Client: The target is a bacterial ribonuclease P protein component: MIAKKHRFYGQGGIRYINRKGSTVRGSLFTVRYVPNKRPASYRAAVVVSKKVTKSAPKRNRIRRRLYELMRTEMGARVLGYDIVIIVFSDKLATMPPQELKAHLSEVLAQVGATS

The starting minibinder is: QEEEEEEDEEFAELLIDALIEETGADIADEEGFEELLEFFADILEDLRHQFSEKEYEEFADAFFERLQRYRERARRRRQ

The two are predicted to dock like this:
Amino acid sequence: MIAKKHRFYGQGGIRYINRKGSTVRGSLFTVRYVPNKRPASYRAAVVVSKKVTKSAPKRNRIRRRLYELMRTEMGARVLGYDIVIIVFSDKLATMPPQELKAHLSEVLAQVGATS
Amino acid sequence: QEEEEEEDEEFAELLIDALIEETGADIADEEGFEELLEFFADILEDLRHQFSEKEYEEFADAFFERLQRYRERARRRRQ
């Protein structure tokens, strides 16, 4: 009781103390990022948990679509950063390509703005 | 070389923080930790397809080392 009370009413505080990087929140996914020391490169990880959808093919499709956009079009916007894209909507699996691109572009444009 | 290792650790921390924050899992709790491991397995499999074998091995080493530190810290605060 005492340890839990003192330790975990600061649960946000624990996360606050341990948090690295910055966050941009979008409507269908969030991006967290940290600067790297390679101004001509980036790294990206895409997270789609089972609570987004139980369908593994759908989760793979979301990841593939986002990684492809990063590789071909959007990576240049995040050079100098390592990023994590956290998905919370399965709409990204079937959304028209232009709409997906617009969502990703809008969020990535904010990377680095709050540093 | 030391800068690359630091970058891998920072990227690993970013990933771990994001997953704990988004899932709400208690990494000190055995069930919470197992839930996080399932998420991490999916992510690491994706990274295996993006990195060279050497890059992946170095990142995975940094990732699991960092994850253990997170868990040890969380368990100490729980005690």
């Amino acid at each position: 009781m005492i340890a839990k009370k003192h330790r975990f009413y600061g649960q946000g505080g624990i996360r606050y103390i341990n948090r690295k990087g910055s966050t941009v929140r979008g409507s269908l996914f969030t991006v967290r990022y940290v600067p790297n020391k390679r101004p001509a490169s980036y790294r990206a990880a895409v997270v789609v948990s089972k609570k987004v959808t139980k369908s593994a093919p759908k989760r793979n499709r979301i990841r593939r679509r986002l990684y492809e956009l990063m590789r071909t079009e959007m990576g240049a916007r995040v050079l100098g950063y390592d990023i994590v894209i956290i998905v919370f909507s399965d709409k990204l699996a079937t959304m028209p390509p232009q709409e997906l691109k617009a969502h990703l572009s809008e969020v990535l444009a904010q990377v680095g703005a709050t540093s | 070389q030391e800068e690359e290792e630091e970058e891998d650790e920072e990227f690993a921390e970013l990933l771990i923080d994001a997953l704990i924050e988004e899932t709400g899992a208690d990494i000190a709790d055995e069930e919470g930790f197992e839930e996080l491991l399932e998420f991490f397995a999916d992510i690491l499999e994706d990274l295996r397809h993006q990195f060279s074998e050497k890059e992946y091995e170095e990142f995975a080493d940094a990732f699991f080392e960092r994850l253990q530190r997170y868990r040890e810290r969380a368990r100490r605060r729980r005690q």

Consultant: All structures and binding effects here are model predictions, and experiments might disagree.

Client: The first round changes binder leucine 47 to methionine. Leu47 grazes target Ala44 and Ala45. Does the mutation leave predicted binding unchanged?

Consultant: No, it goes up, making this the incumbent. Met47 rests against both alanines and reaches target Tyr67, so a longer, flexible side chain probably fills the space better.

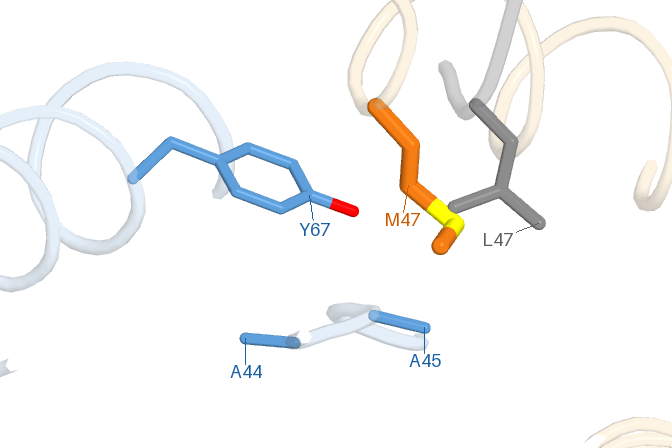
Leucine 47 to methionine beside target Ala44, Ala45 and Tyr67, with the old side chain gray, the new orange and target residues blue. The close-ups each come from a single predicted structure, whose polar contacts are dashed; only those that persist from model to model count as bonds in the text.

Client: Binder Glu22 touches target Val47, Lys51 and Ile86 and hydrogen-bonds to Ser49 and Lys51. Rate glutamate 22 to proline as positive, negative or null for predicted affinity.

Consultant: Strongly negative, most likely, so the incumbent stays. No reliable bound arrangement emerges. Proline lacks a backbone amide hydrogen and may distort the first helix.

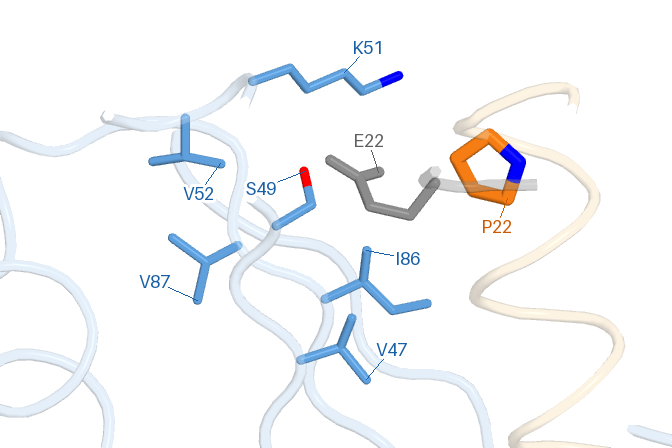
Glutamate 22 to proline, overlaid on the earlier pose, near target Val47, Ser49, Lys51 and Ile86.

Client: Binder Asp42 brushes target Arg63, while Asp46 salt-bridges it and touches Tyr67. Will aspartate 42 to glutamate plus aspartate 46 to serine strengthen modelled binding?

Consultant: Yes, and both carry forward. Glu42 takes over the bridge to target Arg63, and Ser46 hydrogen-bonds to Tyr67. Glutamate's extra reach may permit this division of labor, though neither mutation is tested alone.

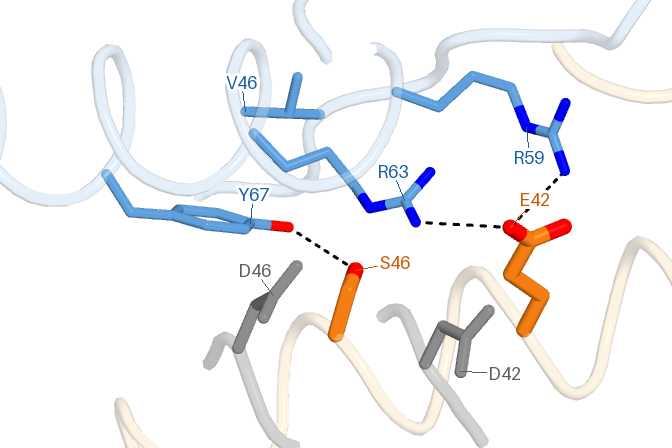
Aspartate 42 to glutamate and aspartate 46 to serine, with target Arg59, Arg63 and Tyr67.

Client: Next come isoleucine 27 to proline, phenylalanine 39 to glutamate, alanine 62 to isoleucine and glutamate 65 to arginine. Only Phe39 has steady contacts, with target Val47, Val48 and Ser49. Is predicted binding tightened or loosened?

Consultant: Tightened, by the look of it, so all four join the incumbent. Binder loop residue Pro27 meets target Tyr16, Glu39 skims Lys50 and its neighbors, and the other two stay clear. A stiffer loop or an acid near lysine could help, but the credit can't be divided.

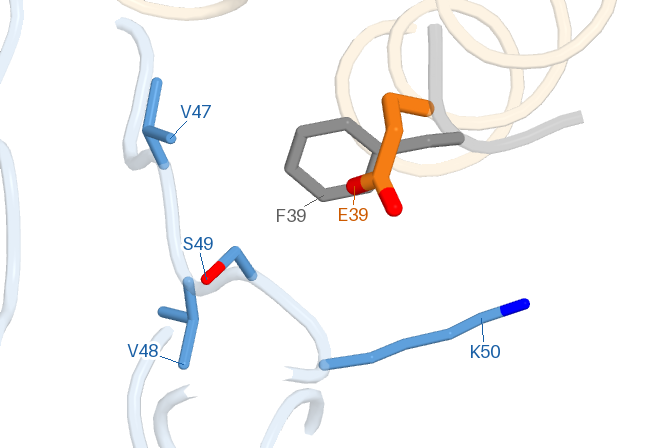
Phenylalanine 39 to glutamate beside target Val47, Val48, Ser49 and Lys50.

Client: Binder Leu15 lies against target Ala45 and Val84. Does leucine 15 to isoleucine leave computed binding unchanged?

Consultant: Yes, essentially, and the incumbent stays. Ile15 keeps target Ala45 but loses Val84, perhaps offset by small gains elsewhere.

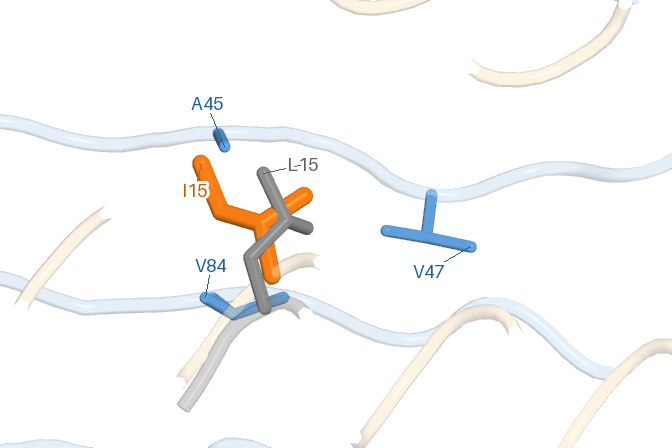
Leucine 15 to isoleucine among target Ala45, Val47 and Val84.

Client: Binder Phe11 nestles among target Arg43, Ala44, Ala45, Asp82 and Val84. How do you rate phenylalanine 11 to tyrosine for predicted affinity?

Consultant: Very negative, most likely, so it is dropped. Tyr11 hydrogen-bonds to the target backbone at Ala45 and Ile83, but stops packing against Ala44, Ala45 and Val84, and distant contacts with Tyr16 vanish. The pocket seems to need phenylalanine's particular nonpolar shape.

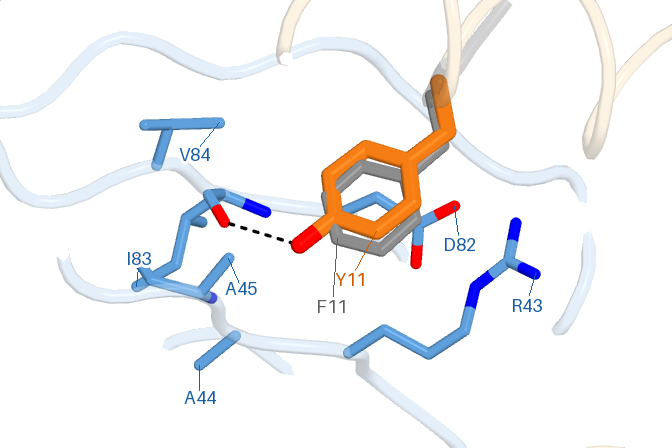
Phenylalanine 11 to tyrosine among target Arg43, Ala44, Ala45, Asp82, Ile83 and Val84.

Client: In the binder's loop, Gly24 grazes target Lys5 and Lys51, and Ala28 has no steady partner. Will glycine 24 to methionine with alanine 28 to phenylalanine strengthen predicted binding?

Consultant: No, it weakens greatly, and neither is kept. Neither newcomer finds a lasting contact, and binder Ile20, Asp26 and Pro27 let go of target Tyr16. Added bulk or the loss of glycine's flexibility may reshape the loop.

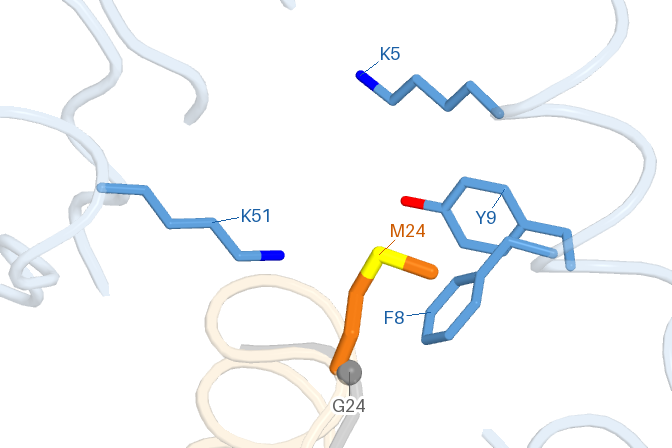
Glycine 24 to methionine near target Lys5, Phe8, Tyr9 and Lys51.

Client: Binder Phe59 and Arg77, on the third helix, lack steady target contacts. With phenylalanine 59 to leucine and arginine 77 to phenylalanine, is modelled binding tightened or loosened?

Consultant: Seemingly neither, so the incumbent holds. Phe77 settles against target Arg15 and Tyr16, and Leu59 brushes Arg43, but losses along the binder's first helix may cancel any benefit.

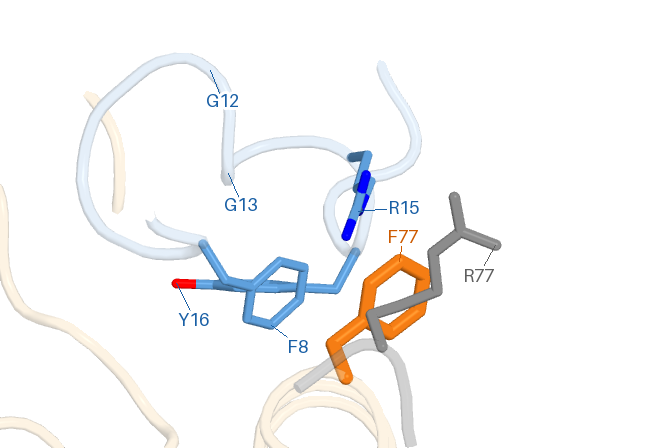
Arginine 77 to phenylalanine near target Phe8, Arg15 and Tyr16.

Client: Binder Glu22 now touches target Ile86 and makes a backbone hydrogen bond to Lys51, while Phe40 has no steady partner. Do glutamate 22 to alanine and phenylalanine 40 to alanine leave predicted binding unchanged?

Consultant: No, it goes up, giving a new incumbent. Ala22 only skims the target and Ala40 stays clear, but binder Glu38 now salt-bridges target Lys50, and Glu39 hydrogen-bonds to that lysine's backbone. Trimming bulk may let the second helix settle there.

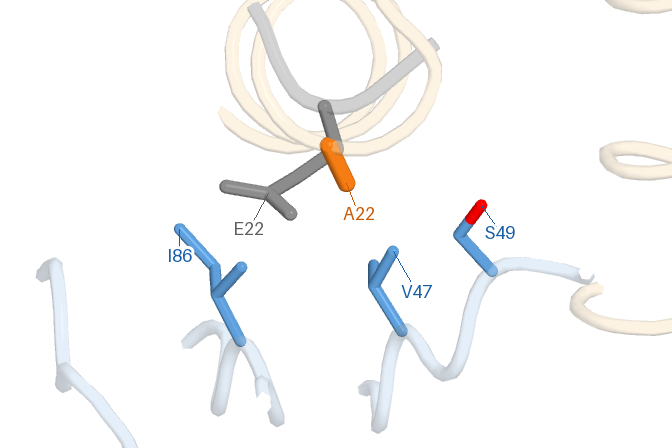
Glutamate 22 to alanine beside target Val47, Ser49 and Ile86.

Client: Binder Phe11 touches target Arg43, Ala44 and Asp82, and Glu38 pairs with Lys50. Rate phenylalanine 11 to aspartate plus glutamate 38 to lysine for predicted affinity.

Consultant: Strongly negative, most likely, and both are discarded. Asp11 bridges to target Arg43 but sits near the like-charged Asp82, while Lys38 loses the Lys50 bridge. Either the missing ring or the mismatched charges could be responsible.

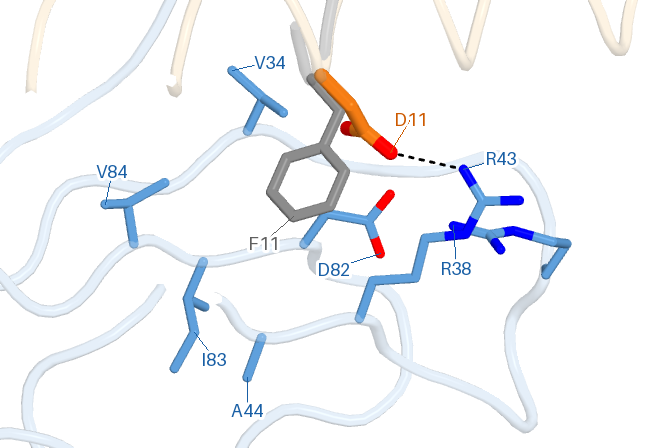
Phenylalanine 11 to aspartate among target Arg43, Ala44, Asp82 and Val84.

Client: Binder Glu7 touches target Asn36, hydrogen-bonds to Lys37's backbone and salt-bridges Arg38. Binder Arg77 leans on target Arg15. Will glutamate 7 to lysine with arginine 77 to histidine strengthen computed binding?

Consultant: No, it weakens sharply, so the incumbent stays. The binder shifts, Lys7 keeps only glancing contacts, and His77 has no steady ones. Reversing a charge beside a basic target loop is the likelier cause, though it isn't isolated.

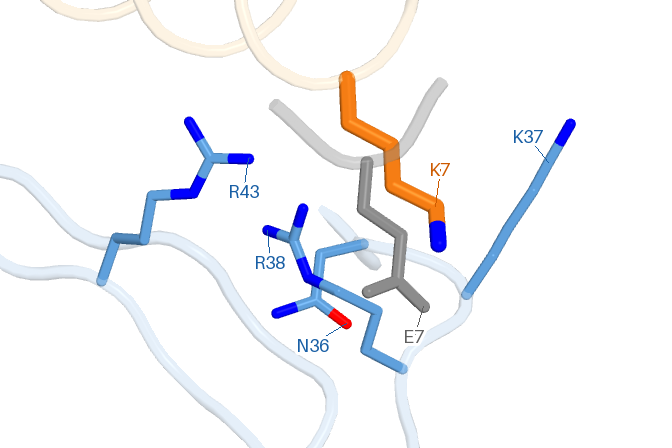
Glutamate 7 to lysine near target Asn36, Lys37, Arg38 and Arg43.

Client: Binder Asp8 salt-bridges target Arg43. With aspartate 8 to asparagine, is predicted binding tightened or loosened?

Consultant: Seemingly neither, and it isn't adopted. Asn8 hydrogen-bonds to the same arginine, suggesting a neutral polar partner suffices.

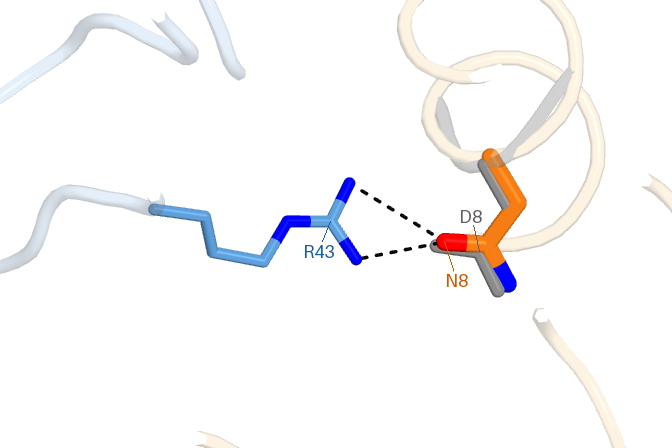
Aspartate 8 to asparagine beside target Arg43.

Client: Binder Arg77 still touches the like-charged target Arg15. Does arginine 77 to alanine leave modelled binding unchanged?

Consultant: Yes, about unchanged, so arginine remains. Ala77 just brushes target Tyr16. Losing both the repulsion and the packing may roughly even out.

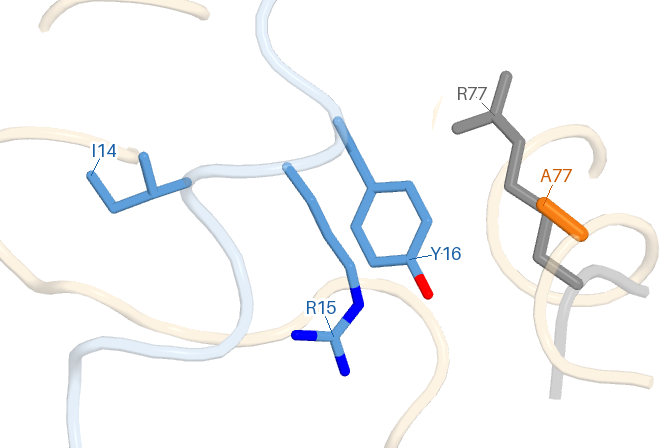
Arginine 77 to alanine near target Ile14, Arg15 and Tyr16.

Client: Binder Glu3 grazes target Lys37, Phe11 fills its pocket by Ala44, Leu15 touches Ala45 and Val84, and His49 meets Tyr67. Rate glutamate 3 to aspartate, phenylalanine 11 to leucine, leucine 15 to tyrosine and histidine 49 to alanine for predicted affinity.

Consultant: Heavily negative, most likely, and none is kept. Asp3 bridges to target Lys37 and Tyr15 hydrogen-bonds to Ile83's backbone, but Leu11 loses Ala44 and Ala49 loses Tyr67. That lost packing may outweigh the new polar bonds.

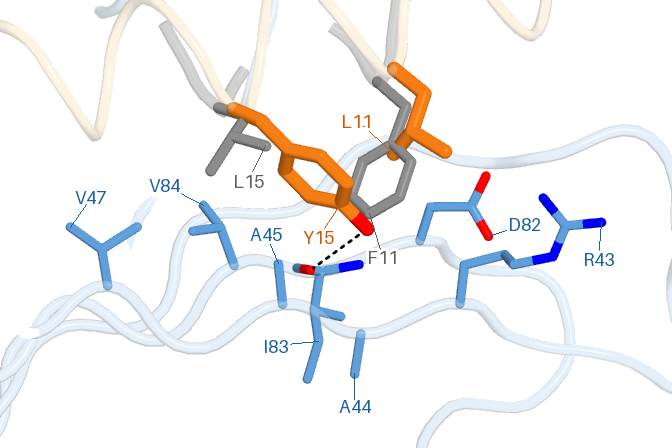
Phenylalanine 11 to leucine and leucine 15 to tyrosine, with target Arg43, Ala44, Ala45, Ile83 and Val84.

Client: Beside binder Phe11 in its pocket, Leu14 covers target Arg32, Tyr33, Val34 and Val84. Binder Ala22 skims target Ile86 and nearby residues, and Ala74 has no steady partner. Will phenylalanine 11 to histidine, leucine 14 to lysine, alanine 22 to leucine and alanine 74 to tyrosine strengthen predicted binding?

Consultant: No, it is far weaker, and the incumbent stands. The binder moves, His11 trades target Ala44 for a hydrogen bond to Ile83's backbone, and Lys14 retains only Val34. Leu22 gains packing and Tyr74 finds none. Polar groups on the nonpolar strands plausibly cost most.

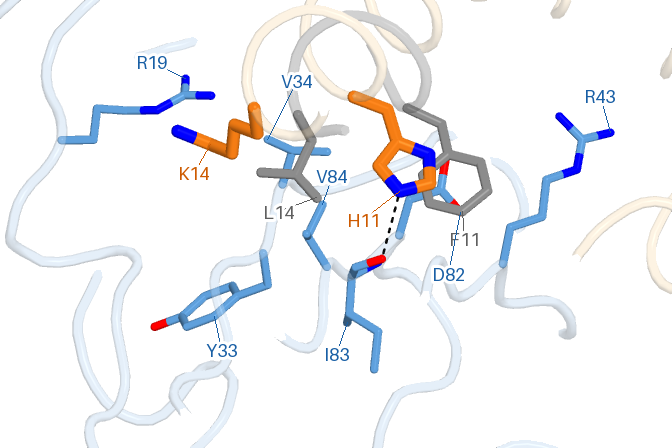
Leucine 14 to lysine and phenylalanine 11 to histidine, with target Tyr33, Val34, Arg43, Ile83 and Val84.

Client: Binder Glu13 touches target Lys20, Gly24 grazes Lys51, Glu39 bonds to Lys50's backbone, and Glu42 bridges Arg59 and Arg63. With glutamate 13 to proline, glycine 24 to alanine, glutamate 39 to leucine and glutamate 42 to serine, is computed binding tightened or loosened?

Consultant: Much loosened, by the look of it, so all are dropped. The binder shifts, Leu39 rests on target Ser49, and the other three make only faint contacts. Lost salt bridges and a proline within a helix are both suspects.

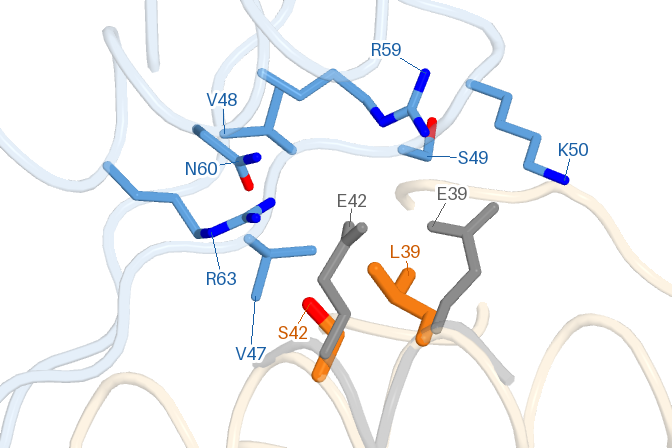
Glutamate 39 to leucine and glutamate 42 to serine, with target Ser49, Lys50, Arg59 and Arg63.

Client: Which design is best overall?

Consultant: The incumbent from round nine, confidently modelled and predicted to bind far better than the start: QEEEEEEDEEFAELLIDALIEATGADPADEEGFEELLEEAAEILESMRHQFSEKEYEEFADIFFRRLQRYRERARRRRQ

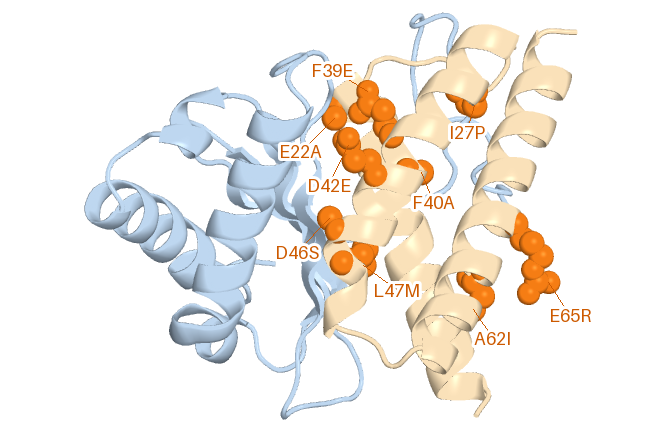
The final complex, with the target pale blue, the binder pale orange and side chains that differ from the start as orange spheres.

Client: What does this target want from a binder?

Consultant: The predictions favor nonpolar side chains against its strands: binder Phe11 by target Ala44, Leu14 over Val34 and Val84, leucine or isoleucine at 15, and Met47 on Ala45. Around these they favor acids facing basic residues: binder Glu7 to target Arg38, Glu38 and Glu39 to Lys50, and Glu42 to Arg59 and Arg63. Binder Ser46 and His49 attend to target Tyr67, while positions 8 and 77 allow some latitude.

They argue against replacing binder Phe11, even with tyrosine, and against proline in the first helix. With less certainty, since these mutations come in groups, they also disfavor bulk at loop positions 24 and 28, and lysine at 7, 14 or 38.